Fitting a helical minibinder against a beta sheet of chloroplast IF-2

An exposed beta sheet is an awkward surface to bind. Its backbone hydrogen bonds are mostly spoken for, and its side chains mix greasy groups with charged ones, so a partner has to cover the former without stranding the latter away from water. That was the problem posed by this site on chloroplastic translation initiation factor IF-2 from flowering plants.

The target sequence was: MEGLLELAEEEVPLGSVKVRAVFSSGSGKAAGCMVTTGKVVQDCNVRVIRKGKEVYVGTLDSLRRVKETVKEVGAGLECGIGVDDFDEWEEGDIIEAFNTVKKARTLEEASATVTAALKDAGVQV

The starting minibinder, 66 residues long, was: SNKDEEIDKLYEFYLRLLERFKENGGDEKEEEKLRYILFLFIFFDAYDDEDALEAAVKLMRELENQ

The two are predicted to dock like this:
């Protein structure tokens, strides 16, 4: 029997986005954005940074260009961004895009990793 | 629908202004206005924001008259 499966979450950075325009709609505010590095993809995780502080973490809900919903927008391109349960956008907000991946680890793998780290650090058993 | 046809017509107008801007070597302020118009189109298309559409038309007409 394999050991107990332990799920670990890792963040994989995708890109950075800057909010350049904010528009009020009947349902709230909308963000007009420029991708500054990397990319942003549909359904990725996002973190909104304002004046060096994190004000939101969640999931990208909508990603649009003119007349199209898209799966991905690369650096240097404009897009409209919406996220789950947040619309308090301000111009200058930074959106950090990332994916979260789950790594399944067996107890055997976790134990071997710890043992290897101890040996690399010169710890004798 | 009429929304898709309206966006198509206005986007063609935007592309003509953008082409003129590129040919004339326009300045940073004109580039910012063109980018802002693009955001207004995105907002109108995504949210049926009629105020965004009206603002985009107004800005494009101002740029046309330069």
């Amino acid at each position: 029997m394999e050991g107990l499966l332990e799920l670990a979450e890792e963040e994989v950075p995708l890109g950075s986005v800057k909010v350049r325009a904010v528009f009020s709609s009947g349902s709230g505010k909308a963000a007009g954005c420029m991708v500054t590095t990397g990319k942003v993809v549909q359904d990725c995780n996002v973190r909104v940074i304002r004046k060096g502080k994190e004000v939101y973490v969640g999931t990208l809900d909508s990603l649009r260009r003119v007349k199209e919903t898209v799966k991905e927008v690369g650096a240097g391109l404009e897009c409209g961004i919406g996220v789950d349960d947040f619309d308090e956008w301000e111009e200058g907000d930074i959106i950090e895009a990332f994916n979260t991946v789950k790594k399944a680890r067996t107890l055997e793998e976790a134990s071997a990793t710890v043992t290897a780290a101890l040996k690399d650090a010169g710890v004798q058993v | 629908s009429n929304k898709d046809e309206e966006i198509d017509k206005l986007y063609e107008f935007y592309l003509r202004l953008l082409e003129r801007f590129k040919e004339n070597g326009g300045d940073e302020k004109e580039e910012e206005k063109l980018r802002y118009i693009l955001f207004l189109f995105i907002f109108f298309d995504a949210y049926d924001d009629e105020d965004a559409l009206e603002a985009a038309v107004k800005l494009m007409r101002e740029l046309e008259n330069q």

Nothing was tested at the bench, so all structures and effects on binding are computed predictions. Each variant was built on the best design so far, which I call the baseline.

The first variant made F41->Y in the binder's second helix. The starting design could not be placed reliably on the target, so F41 had no contacts to assign. Taken alone, this variant was predicted to bind less tightly than the baseline and was dropped. Its placement was also uncertain, leaving the cost of the hydroxyl unexplained.

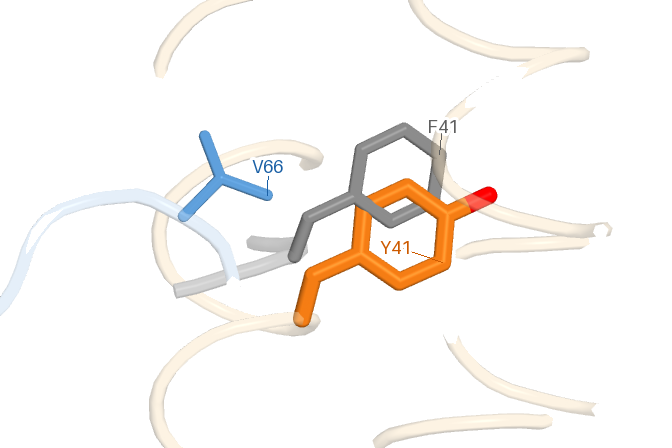
Binder edit F41->Y near target V66, with the old side chain in gray, the new one in orange and the target in blue. Each close-up shows one of several predicted models, with close polar atoms joined by dashes; a bond that most other predictions lack is treated as absent in the text.

Next came F39->I on the same helix, again with no known partners for the old residue. Predicted engagement remained about steady, and F39 stayed. There was still no trustworthy binding mode, so the tie said little about the position.

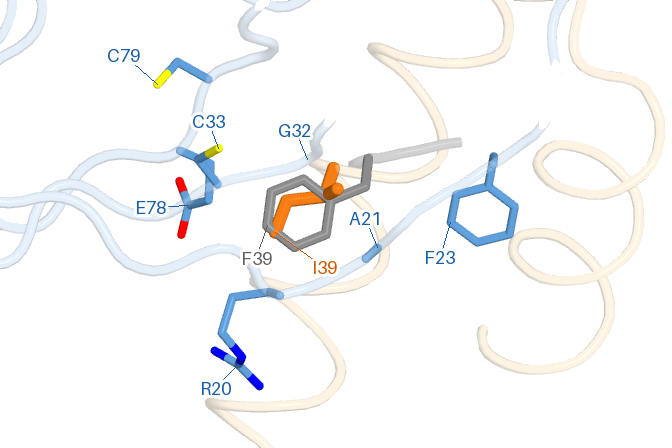
Binder edit F39->I with target R20, F23, G32, C33 and E78.

The third variant combined I7->Y in the first helix with F43->Y and Y47->A in the second, all at positions without defined contacts. In the model it engaged the target less strongly than the baseline did and was set aside. It too lacked a dependable placement that might explain why.

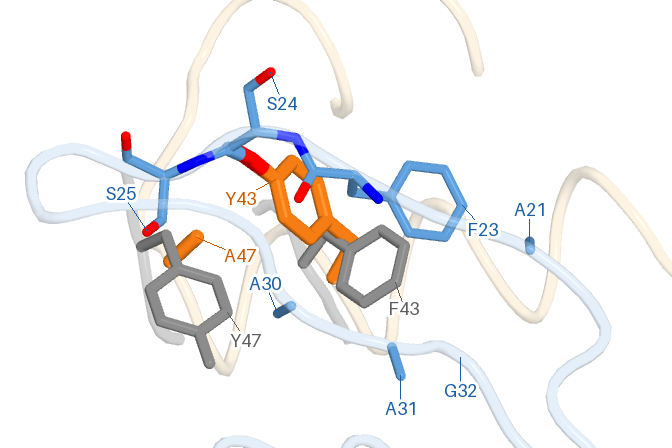
Binder edits F43->Y and Y47->A near target F23, S24, S25 and A30.

I7->L and Y47->F were then tried together on the still unplaced starting design. This variant was expected to bind more tightly and became the baseline. A credible complex appeared, with binder L7 against target K67 and binder F47 against target A30. Losing a hydroxyl plausibly suited the nonpolar alanine, though either edit could have driven the gain.

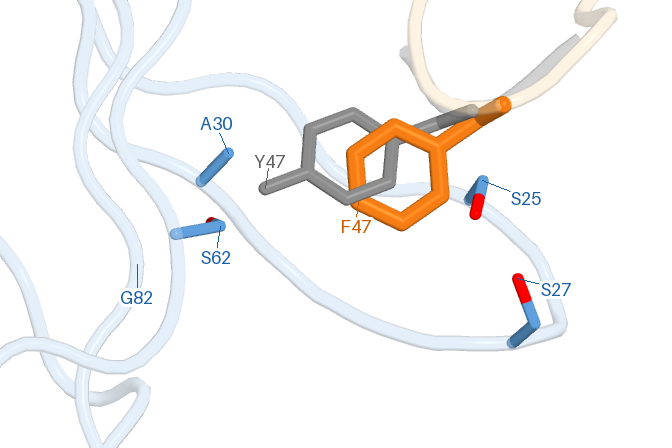
Binder edit Y47->F with target S25, S27, A30, S62 and G82.

R35->S replaced a second-helix arginine that lay against target M34 and formed a salt bridge with target E78, while sitting near target R20. Predicted engagement intensified greatly, and the edit was kept. The serine nestled against E78 and hydrogen-bonded to it, and binder I42 reached target R65, although binder E32 lost its salt bridge to R20. The likely benefit was keeping a polar partner for E78 without holding two positive charges close together.

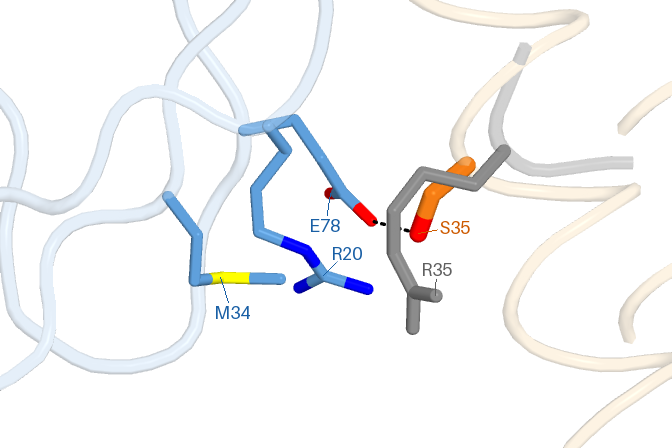
Binder edit R35->S with target R20, M34 and E78.

F43->G removed a ring that covered target F23, S24, S25 and A30. The modelled variant engaged less strongly than the baseline did, so F43 stayed. Glycine only grazed F23. Binder F47 picked up F23 and binder D49 hydrogen-bonded to the S24 backbone, but binder Y36 and L40 lost their hold on F23. The new contacts apparently did not repay the missing ring, and glycine may also have loosened the helix.

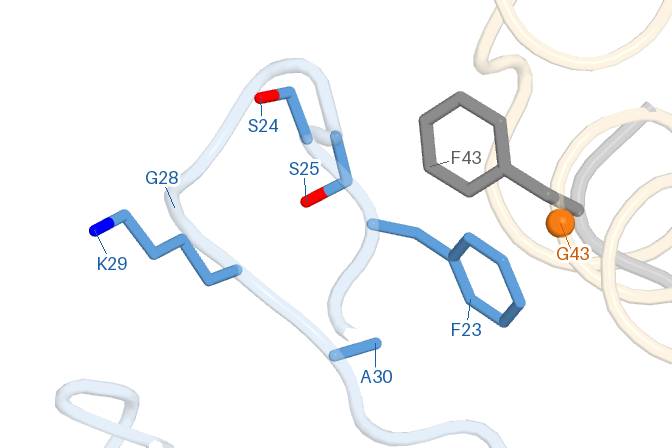
Binder edit F43->G with target F23, S24, S25 and A30.

K9->N changed a first-helix lysine that had no lasting contact with the target. Taken alone, it was predicted to bind about as tightly as the baseline and was not adopted. Asparagine found no partner either, as would fit a position outside the interface.

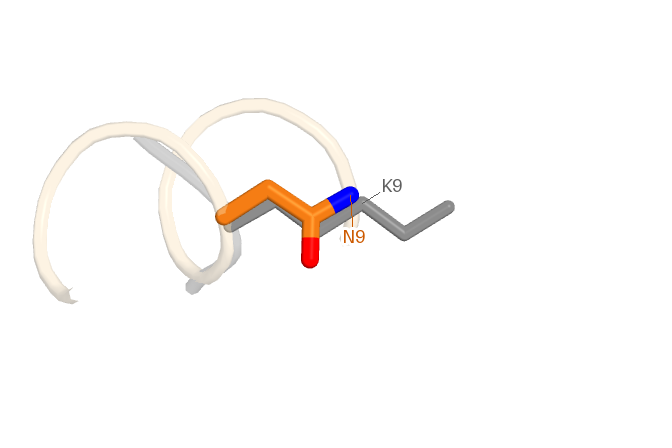
Binder edit K9->N, with no target residue near enough to draw.

F39->I was then tried in the settled complex, where the ring spanned target R20, A21, F23, G32, C33 and E78. Computed engagement faded, and F39 was retained. Isoleucine kept R20, G32 and E78 but lost the rest, while binder F43 traded target S25 for A31 and G32. The shorter side chain seemed to leave this patch underfilled.

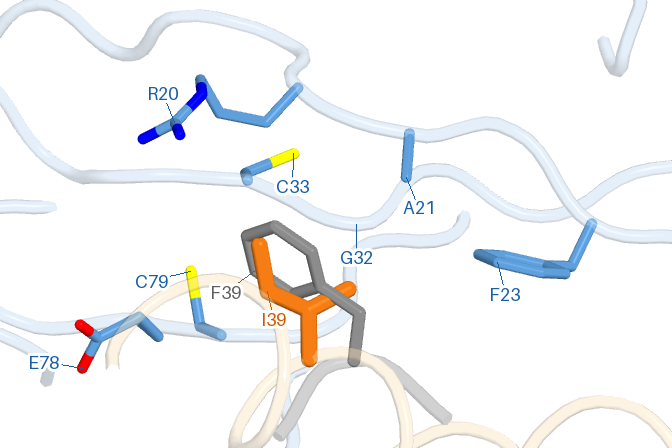
Binder edit F39->I among target R20, A21, F23, G32, C33 and E78.

Another variant paired Y11->I with F47->Q, where binder Y11 had touched target V66 and binder F47 had touched target A30. It was predicted to engage far less strongly than the baseline did and was discarded. The binder could no longer be positioned with confidence. Removing aromatic contacts from both helices was a plausible cause, but their shares could not be separated.

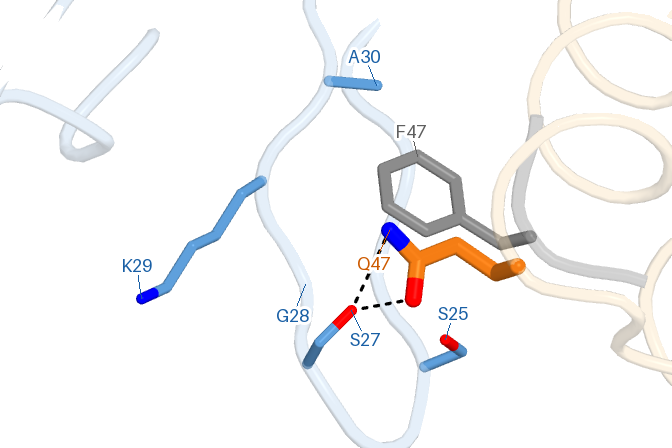
Binder edit F47->Q near target S25, S27, G28, K29 and A30.

Y36->M, L40->Y and F47->S came as a set. Binder Y36 had rested on target A21 and F23, L40 on target F23, and F47 on target A30. The variant was expected to bind more tightly, and all three edits were carried forward. Methionine kept A21, the new tyrosine kept F23, and serine made no persistent contact. Binder L38 and A46 also let go of target V66 and R64, respectively, so the contacts did not explain the improvement.

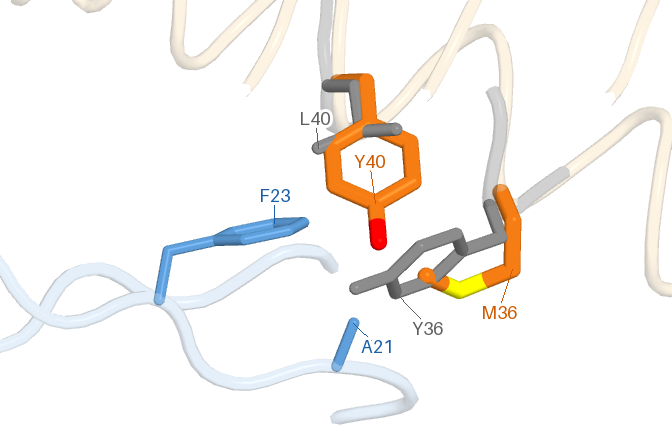
Binder edits Y36->M and L40->Y with target A21 and F23.

The next set was F39->A, F43->L and D45->Y. The two rings had shared target F23 and covered the sheet around it, while binder D45 formed a salt bridge with target R64. Predicted engagement faded sharply, and the baseline stood. No reliable complex remained, probably because the set shrank the nonpolar center and removed a charge pair at once.

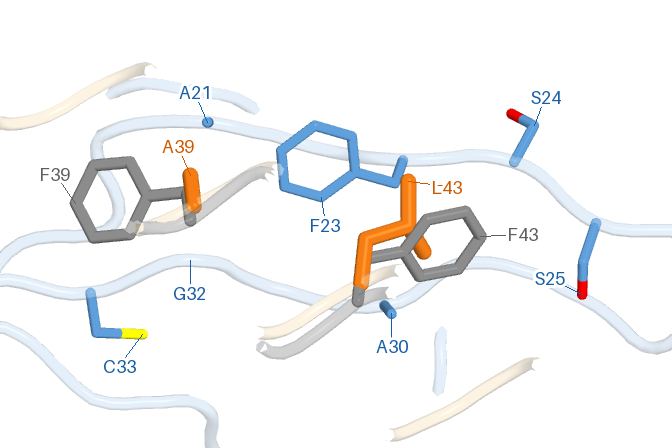
Binder edits F39->A and F43->L, overlaid on the earlier design's pose, with target A21, F23, A30 and G32.

D8->G, M36->K and L38->V altered a salt bridge to target K67, a contact with target A21 and a contact with target E78, respectively. In the model this variant engaged far less strongly than the baseline did and was rejected. Valine still met E78 and binder L7 gained target V66, but glycine only brushed K67 and lysine found no stable partner. The lost salt bridge may have mattered, as may a new positive charge in the region of target R20.

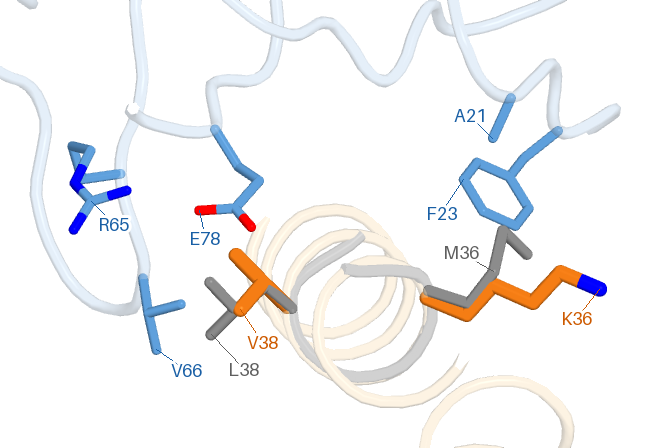
Binder edits L38->V and M36->K with target A21, F23, R65, V66 and E78.

F43->G returned on the baseline carrying S47, where the ring still covered target F23, S24, S25 and A30. Taken alone, it was predicted to bind far less tightly and was not kept. Glycine scarcely reached F23, and although binder A52 now touched that ring, packing against target E78, A21 and R65 was lost. The penalty may have been larger this time because position 47 had no ring to compensate, though positions 36 and 40 also differed.

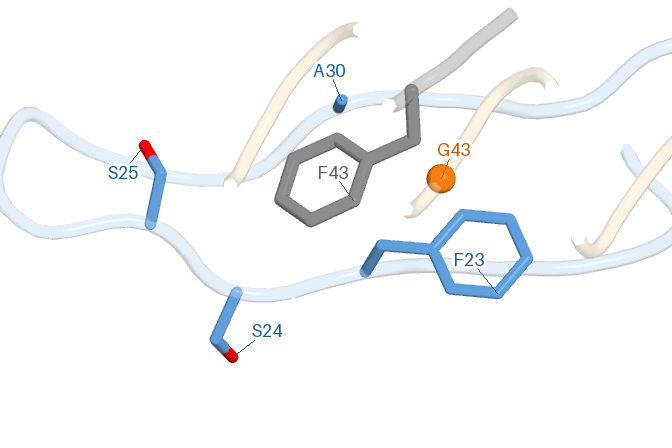
Binder edit F43->G beside target F23, S24, S25 and A30.

F39->I was also repeated on this baseline, with the phenylalanine spanning the same patch as before. Modelled engagement faded, and the baseline was unchanged. Isoleucine again missed target A21, F23 and C33, and binder F43 again shifted toward target A31 and G32. Binder A46 regained target R64, but M36 lost target A21. Incomplete filling remained the likely explanation.

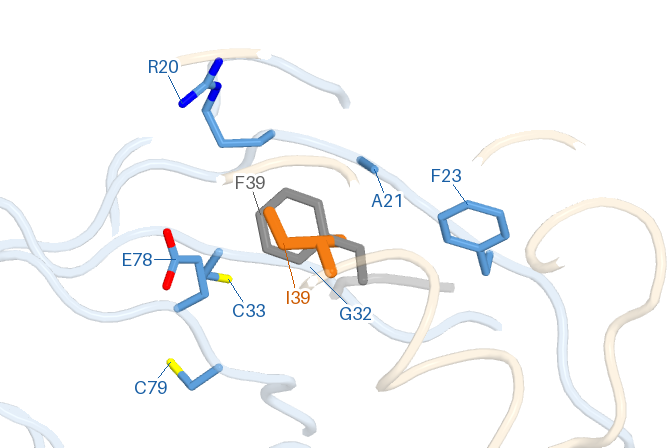
Binder edit F39->I facing target R20, A21, F23, G32, C33 and E78.

D8->Y, Y11->L and M36->F followed as a group. Binder D8 had formed a salt bridge with target K67, Y11 had rested on target V66, and M36 on target A21. The variant was predicted to engage far less strongly than the baseline did and was dropped. It gave no dependable complex, so there were no new contacts to inspect. Losing the charge pair, losing the ring at 11 or crowding at 36 could each have contributed.

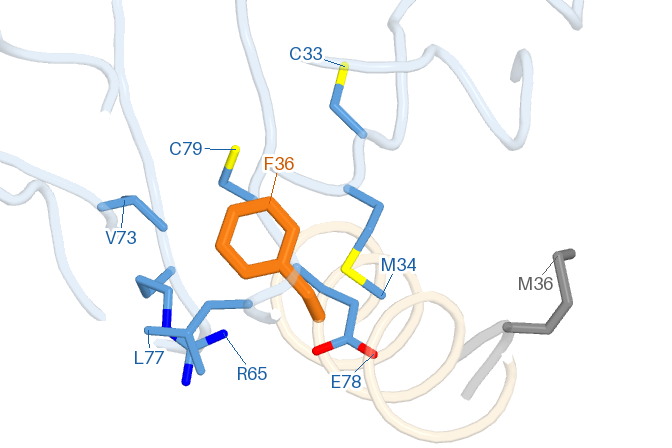
Binder edit M36->F, overlaid on the earlier design's pose, with target C33, M34, R65 and E78.

F39->I, F43->G and S47->F were then combined. Binder F39 had covered the patch around target G32, F43 had covered target F23 through S25 and A30, and S47 had no regular partner. This variant was predicted to bind more tightly than the baseline and replaced it. Isoleucine now reached target F23 and C33 as well as R20, G32 and E78. Glycine hardly touched F23, but binder F47 lay across target F23, A30 and G80. Binder E32 recovered its salt bridge to target R20, M36 moved from target A21 to R20, and I42 gained target E78.

My inference is that shrinking positions 39 and 43 together let the helix settle differently, with F47 supplying the aromatic cover. F39->I and F43->G had each been unfavorable singly even with F47 present, though that was before the edits at 36 and 40.

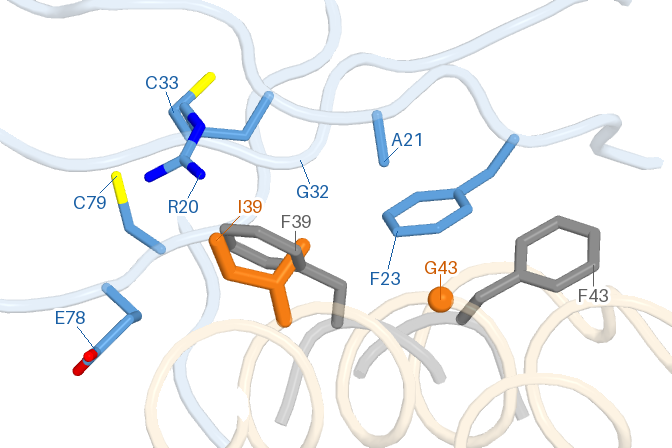
Binder edits F39->I and F43->G with target R20, F23, G32, C33 and E78.

That variant was the best overall and was predicted to bind far better than the start. It carried I7->L, R35->S, Y36->M, F39->I, L40->Y, F43->G and Y47->F.

Its sequence was: SNKDEELDKLYEFYLRLLERFKENGGDEKEEEKLSMILIYFIGFDAFDDEDALEAAVKLMRELENQ

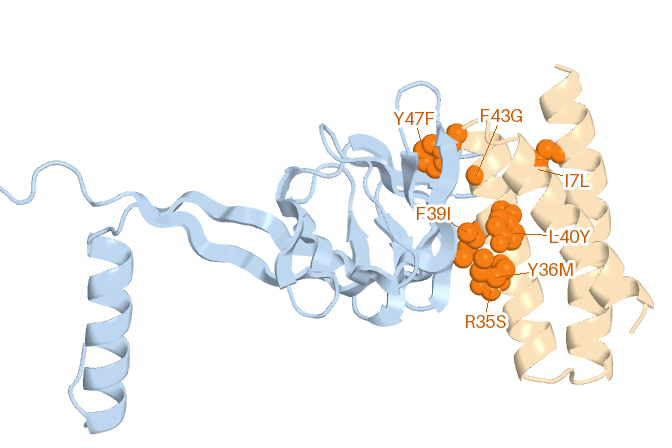
The whole final complex, with the target in pale blue, the binder in pale orange and the side chains that differ from the start as orange spheres.

The predictions favored a helix that laid nonpolar side chains over target F23, A30, G32 and C33. Rings at binder positions 39 and 43 could do this, but the preferred arrangement was I39, G43 and F47 together, flanked by Y40 on target F23 and I42 on target R65, V66, E78 and C79. Around that center, they favored a small hydrogen-bonding residue at 35 for target E78, and the best design had acids at 8, 32 and 45 to meet target K67, R20 and R64, respectively. Nonpolar binder L7, M36 and L38 lay against target K67, R20 and E78.

The predictions disfavored an arginine at 35 beside target R20, and shrinking either 39 or 43 alone once the binder had a settled position. Sets that removed the acid at 8 or 45, or the ring at 11, also fared poorly, though none of those edits was isolated. Positions 39, 43 and 47 sit on successive turns of one helix, and the computed results argued for choosing them as a group.